The binder covers a patch of loops and helix ends, with a little exposed strand, on a glutaredoxin domain-containing protein from unclassified Caudoviricetes. It is an antibody Fv, and its heavy and light chains are each numbered sequentially rather than by an antibody scheme. Every structure here is computed, and each effect on binding is judged from those models, not measured.

The target sequence is: MKALIYSKQLCNYCVKAKALLEERGVSFELVDCTFSTELTKEMMNRSGQKTFPQIFLDGVHIGGCDDLVALDQSGGLIAG

The starting design is: VH: QVQLVQSGAEVKKPGASVKVSCKASGYTSTKYVFQWVRQAPGQGLEWMGEIYHYEDFTEYTENFKDRVTMTRDTSTSTVYMELSSLRSEDTAVYYCARLESNLKLNTVDFVWGQGTLVTVSS VL: DIQMTQSPSSLSASVGDRVTITCGASENVDNDLNWYQQKPGKAPKLLIYGASRLLDGVPSRFSGSGSGTDFTLTISSLQPEDFATYYCQNNFDFDYTFGQGTKVEIK

Predicted starting complex, target first:
Amino acid sequence: MKALIYSKQLCNYCVKAKALLEERGVSFELVDCTFSTELTKEMMNRSGQKTFPQIFLDGVHIGGCDDLVALDQSGGLIAG
Amino acid sequence: QVQLVQSGAEVKKPGASVKVSCKASGYTSTKYVFQWVRQAPGQGLEWMGEIYHYEDFTEYTENFKDRVTMTRDTSTSTVYMELSSLRSEDTAVYYCARLESNLKLNTVDFVWGQGTLVTVSS
Amino acid sequence: DIQMTQSPSSLSASVGDRVTITCGASENVDNDLNWYQQKPGKAPKLLIYGASRLLDGVPSRFSGSGSGTDFTLTISSLQPEDFATYYCQNNFDFDYTFGQGTKVEIK
Repeated sequence: MKALIYSKQLCNYCVKAKALLEERGVSFELVDCTFSTELTKEMMNRSGQKTFPQIFLDGVHIGGCDDLVALDQSGGLIAG
Repeated sequence: QVQLVQSGAEVKKPGASVKVSCKASGYTSTKYVFQWVRQAPGQGLEWMGEIYHYEDFTEYTENFKDRVTMTRDTSTSTVYMELSSLRSEDTAVYYCARLESNLKLNTVDFVWGQGTLVTVSS
Repeated sequence: DIQMTQSPSSLSASVGDRVTITCGASENVDNDLNWYQQKPGKAPKLLIYGASRLLDGVPSRFSGSGSGTDFTLTISSLQPEDFATYYCQNNFDFDYTFGQGTKVEIK
């Protein structure tokens, strides 16, 4: 399982989501949108959302931090 | 440790322009944003706009968009804020601030310049 | 622009008091709300981002709460060095408007 997380600086939910992925040993790529309107537009186009973070697991959009927590509580985050 | 050093105080007449510089010194990354914030005497903080380092992007608040221009010189690690058509209500301390992202370490590197007093008097 | 309204505009308190400052946003700003401290003649310092997350080095007596449109900064036991003006700032949707400030004076 590999995650892609769109994140920005000064984002509390972004820190929480990253910490959860680290705690579960989920491999992830972090996309820092702080300095890029292009990456922010990419995130918005792919997710249909304008809030941070936005998280993809194996290319499938699962949502933001709350959605990641819900998936974790159902046992859906698998290391590796 | 990054430090931001701004240009010195200025006295201007109404209708003139002012260009304030903000130079980053010390270790710097190429991935940061600069913001400009002003404060009139005895008043609160007013966000003016920002300029990205990674791409040619500026964002100005509505109140300033017709009078402000922010530029950069990456070879000298310097950003500039130019405010035109000055009025007496533009008398303020002008601050630059730099936000550098390090999301991998969850650290916030947010540094402010010392401020530049611009006085507009007739 | 999103308007940020702080209350009170000023307050006086004794060392050791619990101090509460509120910030209201004219529109939903989610959790994207910053708190700053500014001492006279100095640049502002960021204390809290994301409504509740303290920066490293900020004393634990500072805390933030709220979401949407209603936010609170709390100093649990006021210290002499906390004499300053405090500002909230919207950090949502590239509209980085500051509140008007709350001046905290030590009795």

Each variant is built on the incumbent, the best design so far, and compared with it. The first changes S to T at position 101 of the heavy chain, in CDR-H3, where serine hydrogen-bonds to target D32 and packs against target F35. The prediction comes out about level, so serine stays. Threonine trades those contacts for one with target Q9, which suggests that the bond to D32 is dispensable.

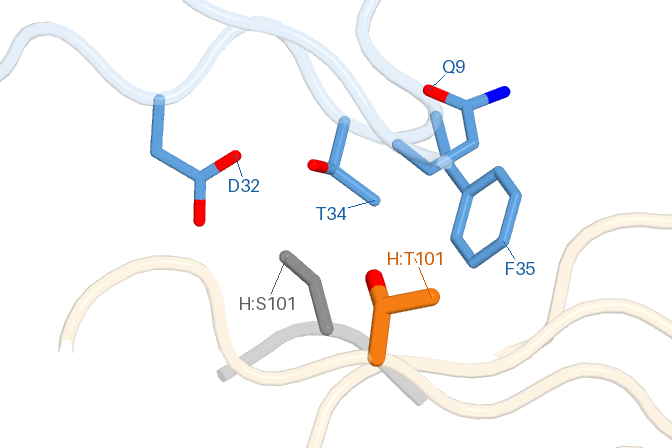
Heavy S to T at position 101 beside target Q9, D32, T34 and F35, with the old side chain gray, the new one orange and the target blue. In every panel, a dashed line is a polar contact in that particular model; the description keeps to bonds found in a majority of the models.

Next comes Y to N at position 49 of the light chain, a framework tyrosine resting on target L10 and C11. This variant falls far behind in the prediction. The model cannot place it on the target with confidence, so there are no new contacts to read. A small polar amide probably cannot replace a broad ring over these nonpolar residues.

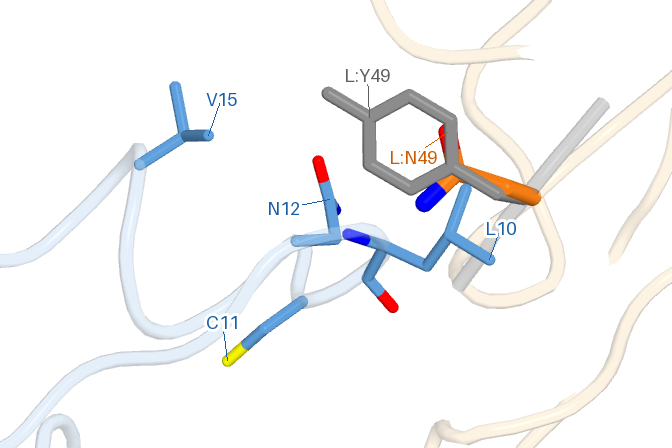
Light Y to N at position 49, with target L10, C11, N12 and V15.

In CDR-H2, heavy F57 lies against target T37, and the substitution is F to W at position 57. It comes out behind in the prediction. Tryptophan still reaches T37, but heavy E55 stops packing there and heavy S101 leaves target D32 and F35 for Q9. The larger ring may unsettle its neighbors.

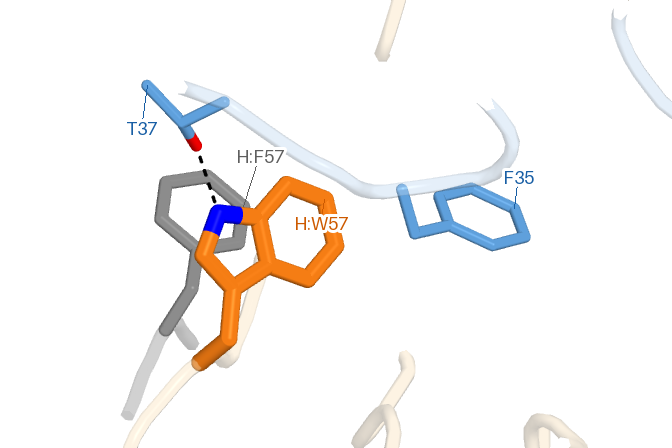
Heavy F to W at position 57, with target F35 and T37.

Y to F at position 52 of the heavy chain removes the hydroxyl from a ring that packs on target F35. The prediction shows little difference, and tyrosine is retained. Phenylalanine meets F35 too, so the ring seems to do the useful work.

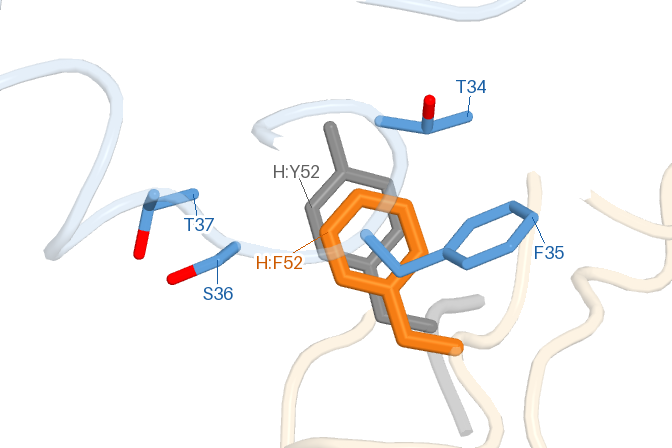
Heavy Y to F at position 52, with target T34, F35, S36 and T37.

The serine that touches target D32 and F35 now undergoes S to G at position 101 of the heavy chain. This variant comes out ahead in the prediction and becomes the incumbent. Glycine only grazes target Q9, heavy Y52 gains contact with target S36, and heavy L103 loses a backbone hydrogen bond to target K18. Since glycine offers no side chain, the benefit may lie in the room or backbone freedom it gives the loop.

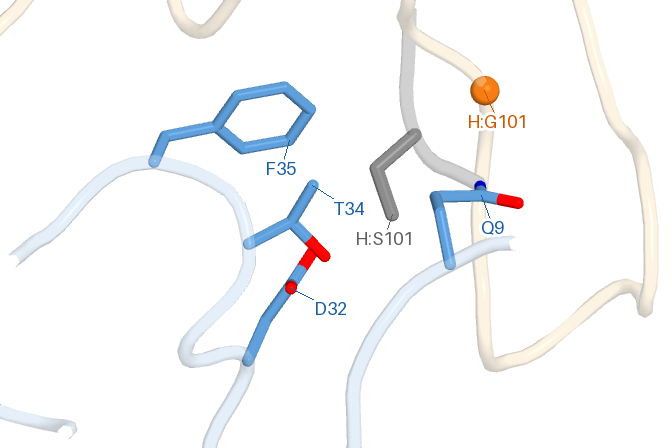
Heavy S to G at position 101, with target Q9, D32, T34 and F35.

One variant combines L to P at position 99 and G to S at position 101 of the heavy chain with R to N at position 53 of the light chain. The leucine packs on target Q9 and L10, the glycine skims Q9, and the arginine hydrogen-bonds to target N12 and lies against N12 and V15. The prediction puts the combination far behind. The binder shifts: heavy P99 meets target F35, heavy S101 bonds to target Q9 and D32, and light N53 moves to target L10. Heavy K31, V33 and Y52 all lose F35. Proline may distort CDR-H3, but the substitutions cannot be blamed separately.

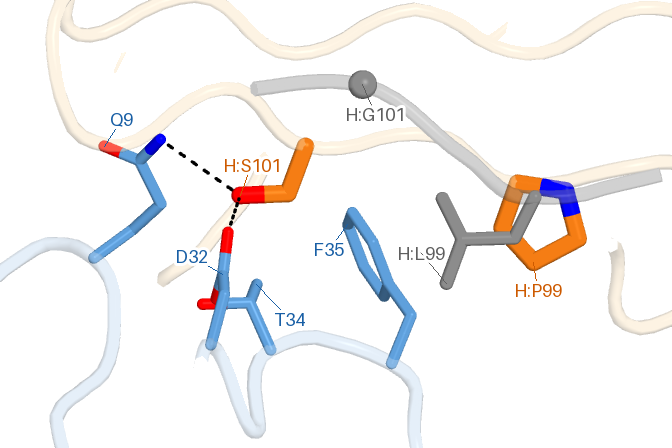
Heavy L to P at position 99 and G to S at position 101, with the old binder laid onto the new pose beside target Q9, D32, T34 and F35.

Y to F at position 52 of the heavy chain is tried on the glycine-bearing incumbent, where tyrosine covers target F35, S36 and T37. Again the two finish roughly even in the prediction, and tyrosine stays. Phenylalanine keeps the same partners, further evidence that the hydroxyl adds little.

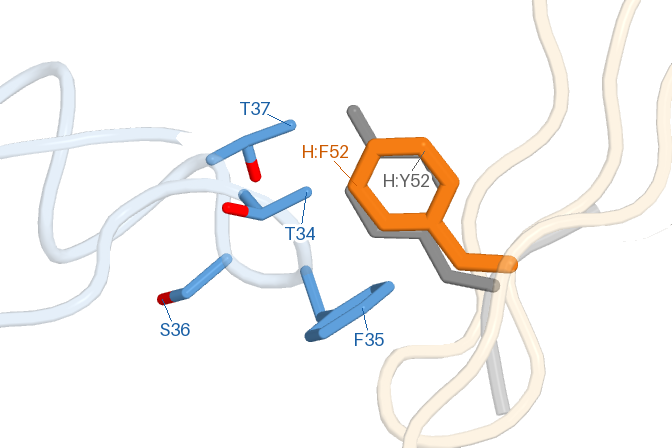
Heavy Y to F at position 52, shown against target T34, F35, S36 and T37.

Heavy E55 hydrogen-bonds to target S36 and T37 and to the backbone of T37 and E38, although it sits near the like charge of E38. With E to H at position 55, the design lands behind in the prediction. Histidine only brushes E38, and across the interface light D32 loses its salt bridge to target K8. The carboxylate's hydrogen bonds appear to be worth more than relief from repulsion.

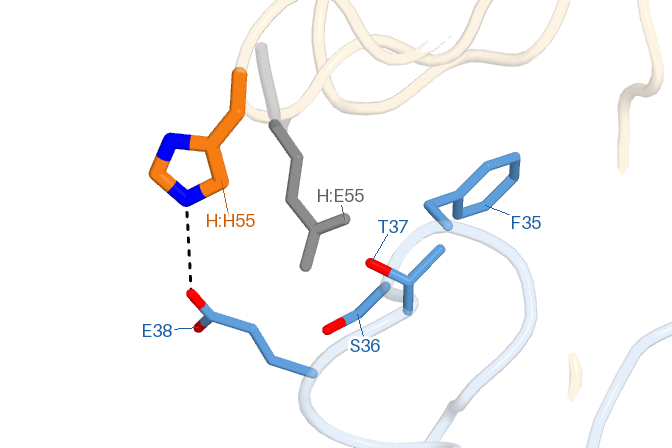
Heavy E to H at position 55, with target F35, S36, T37 and E38.

The following variant joins Y to S at position 32 and Y to K at position 52 of the heavy chain with G to D at position 50 of the light chain. Heavy Y32 hardly reaches target F35, heavy Y52 covers target F35 through T37, and the backbone of light G50 bonds to target N12. In the prediction it trails by a wide margin, with no dependable docked structure. Losing the ring at 52 or crowding position 50 could each be responsible.

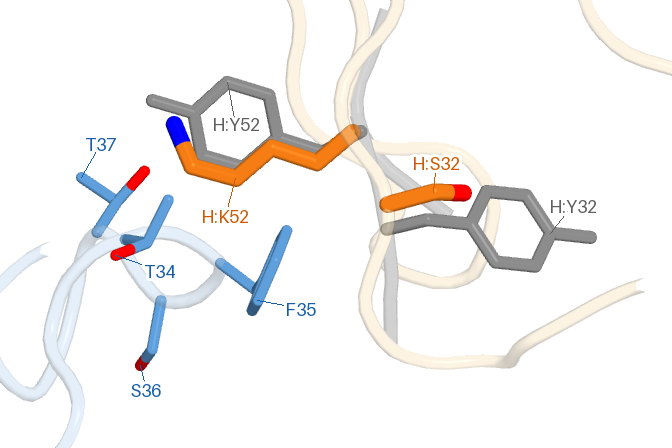
Heavy Y to K at position 52 and Y to S at position 32, with target T34, F35, S36 and T37.

F to L at position 57 of the heavy chain replaces the ring on target T37 with a branched side chain. It comes out behind in the prediction. Leucine still touches T37, but heavy Y52 and E55 stop packing on target S36, and E55 loses its bond to the T37 backbone. With tryptophan also behind, phenylalanine seems the right size to support this loop.

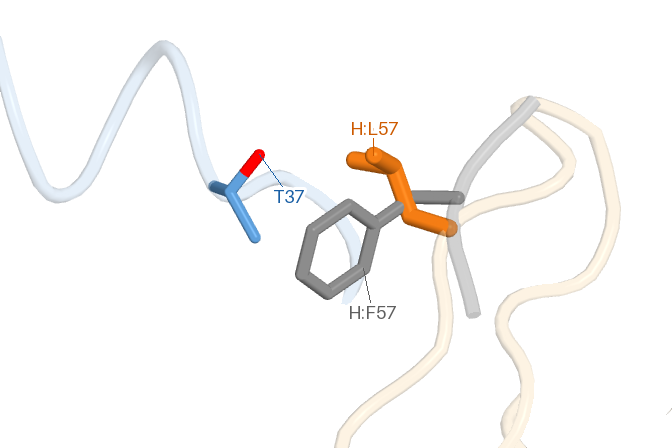
Heavy F to L at position 57, with target T37.

Another combination makes Y to Q at position 52 and K to R at position 104 of the heavy chain, plus R to N at position 53 of the light chain. The tyrosine spans target F35 through T37, the lysine's backbone bonds to target K18, and the arginine contacts target N12 and V15. The variant ends up far behind in the prediction. Heavy R104 preserves the backbone bond, but heavy Q52 keeps only F35 and light N53 only N12. Thinner packing at both sites is a plausible cause, though their shares are unknown.

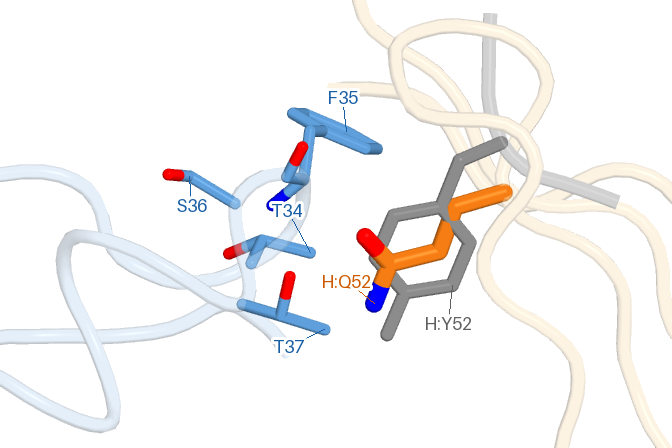
Heavy Y to Q at position 52, with target T34, F35, S36 and T37.

Heavy L103, in CDR-H3, nestles among target S7, K8, Q9, L30 and D32. L to D at position 103 leaves the design far behind in the prediction. Aspartate abandons that site and barely reaches target K18, while heavy K104 and N106 lose their bonds to K18 and heavy L99 loses target L10. Burying a carboxylate beside target D32 would be costly, so leucine probably anchors the loop.

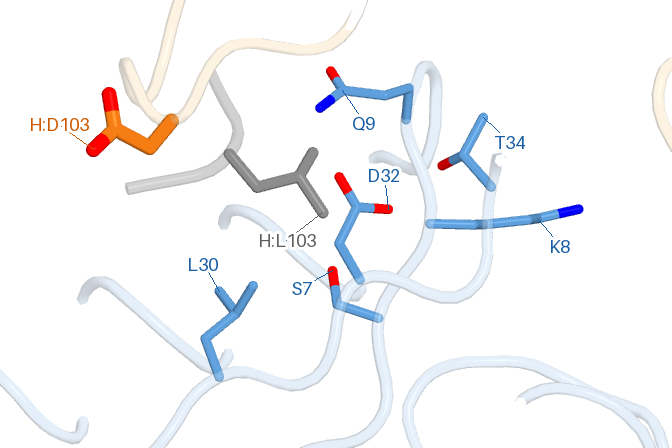
Heavy L to D at position 103, with target S7, K8, Q9, L30, D32 and T34.

In CDR-L3, D to L at position 93 of the light chain replaces an aspartate that forms a salt bridge with target K50. The prediction puts this variant ahead, making it the incumbent. Leucine packs against K50, and light F94 gains contact with target T37. An exposed salt bridge competes with water, so covering the lysine's hydrocarbon stem may be worth more.

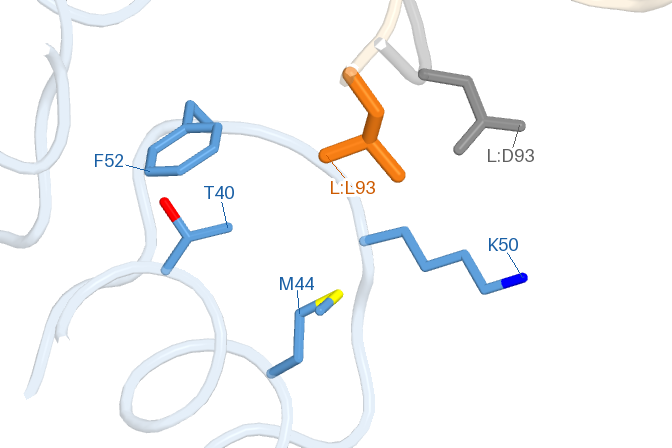
Light D to L at position 93, with target T40, M44, K50 and F52.

Light N31, in CDR-L1, rests on target Y13. N to D at position 31 comes out about even in the prediction and is not carried forward. The similarly shaped aspartate also packs on Y13, suggesting that charge matters little here.

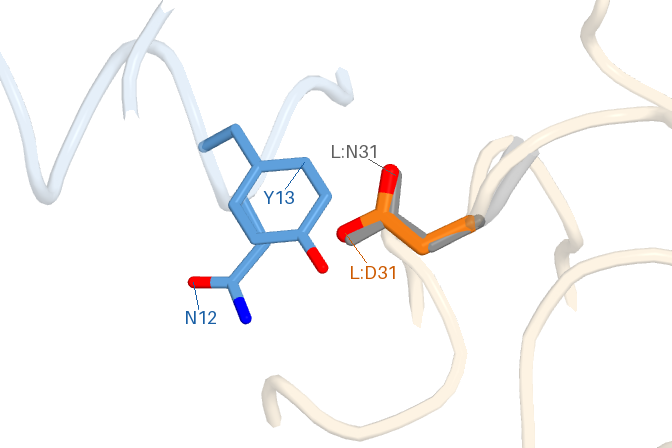
Light N to D at position 31, with target N12 and Y13.

The heavy chain then takes V to S at position 33, E to S at position 100 and K to V at position 104. The valine packs on target F35, the glutamate lightly touches target Q9 and F35, and the lysine's backbone bonds to target K18. Together they come out ahead in the prediction, and all three enter the incumbent. Each new residue keeps its predecessor's contacts, while heavy Y52 loses target T37 and heavy L99 loses target Q9. The contacts do not explain the gain, and no single substitution can take the credit.

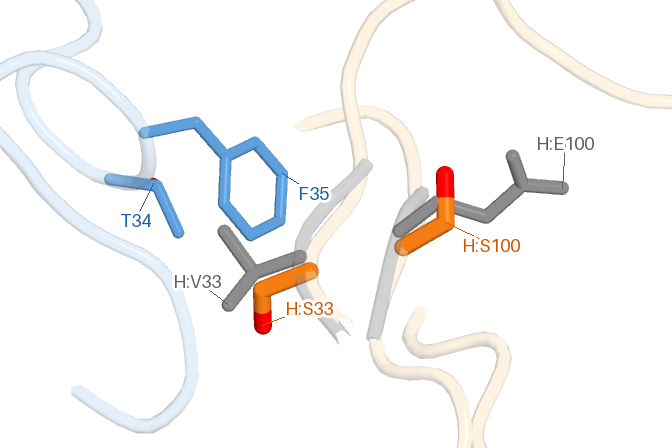
Heavy V to S at position 33 and E to S at position 100, with target T34 and F35.

R to N at position 53 of the light chain now appears alone, replacing the arginine that bonds to target N12 and packs on N12 and V15. It finishes behind in the prediction. Asparagine holds N12 but misses V15, so arginine's reach is the likely advantage.

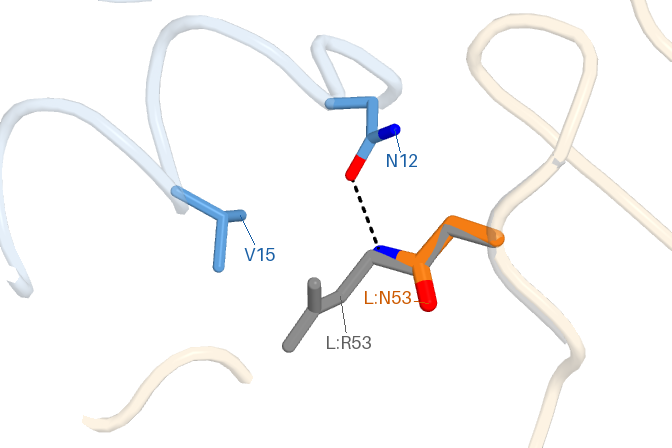
Light R to N at position 53, with target N12 and V15.

Heavy L99 sits on target L10, and L to M at position 99 gives it a longer, more flexible side chain. The prediction places the variant behind. Methionine leaves L10 for target Q9, T34 and F35. Proline also missed L10 in its combination, so this particular hydrophobic contact may count for more than broader coverage.

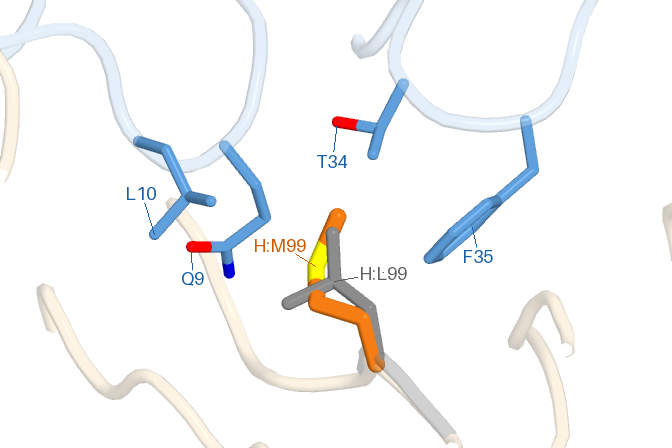
Heavy L to M at position 99, with target Q9, L10, T34 and F35.

G to V at position 50 of the light chain adds a side chain where the backbone bonds to target N12. The variant comes out far behind in the prediction, and the model finds no reliable placement for it. The combination carrying aspartate here met the same end, consistent with too little room for a side chain.

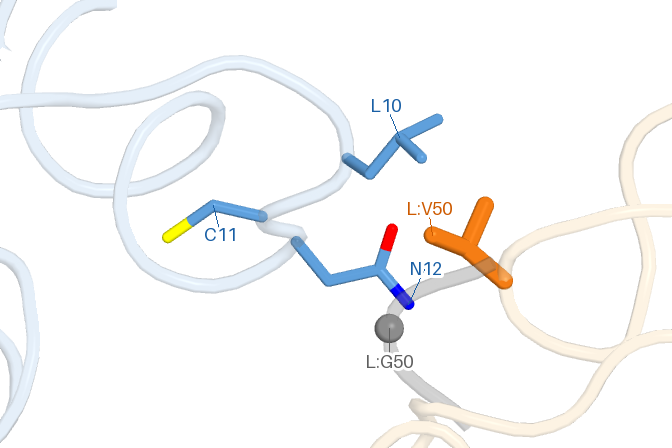
Light G to V at position 50, with target L10, C11 and N12.

The best design overall carries heavy S33, S100, G101 and V104 and light L93. It comes out far ahead of the starting design in the prediction, with a confidently modelled interface.

Its sequence is: VH: QVQLVQSGAEVKKPGASVKVSCKASGYTSTKYSFQWVRQAPGQGLEWMGEIYHYEDFTEYTENFKDRVTMTRDTSTSTVYMELSSLRSEDTAVYYCARLSGNLVLNTVDFVWGQGTLVTVSS VL: DIQMTQSPSSLSASVGDRVTITCGASENVDNDLNWYQQKPGKAPKLLIYGASRLLDGVPSRFSGSGSGTDFTLTISSLQPEDFATYYCQNNFLFDYTFGQGTKVEIK

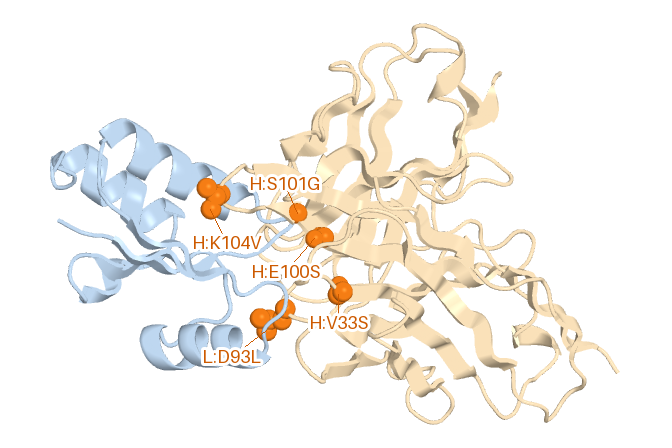
The final complex, with the target pale blue, the binder pale orange and the side chains that differ from the start as orange spheres.

Against this target, the predictions favor hydrophobic anchors of the right shape: leucine at heavy 103 beside target L30 and D32, leucine at heavy 99 on target L10, and tyrosine at light 49 over target L10 and C11. Along target F35 to T37, they favor tyrosine or phenylalanine at heavy 52, phenylalanine at heavy 57 and a hydrogen-bonding glutamate at heavy 55. Near target N12 and V15, they prefer glycine at light 50 and the long arginine at light 53. Glycine also suits heavy 101, and leucine at light 93 does better against target K50 than a salt bridge. Heavy S33, S100 and V104 are supported only as a set. The predictions argue against making the anchors polar or charged, resizing heavy 57, shortening light 53 or adding bulk at light 50.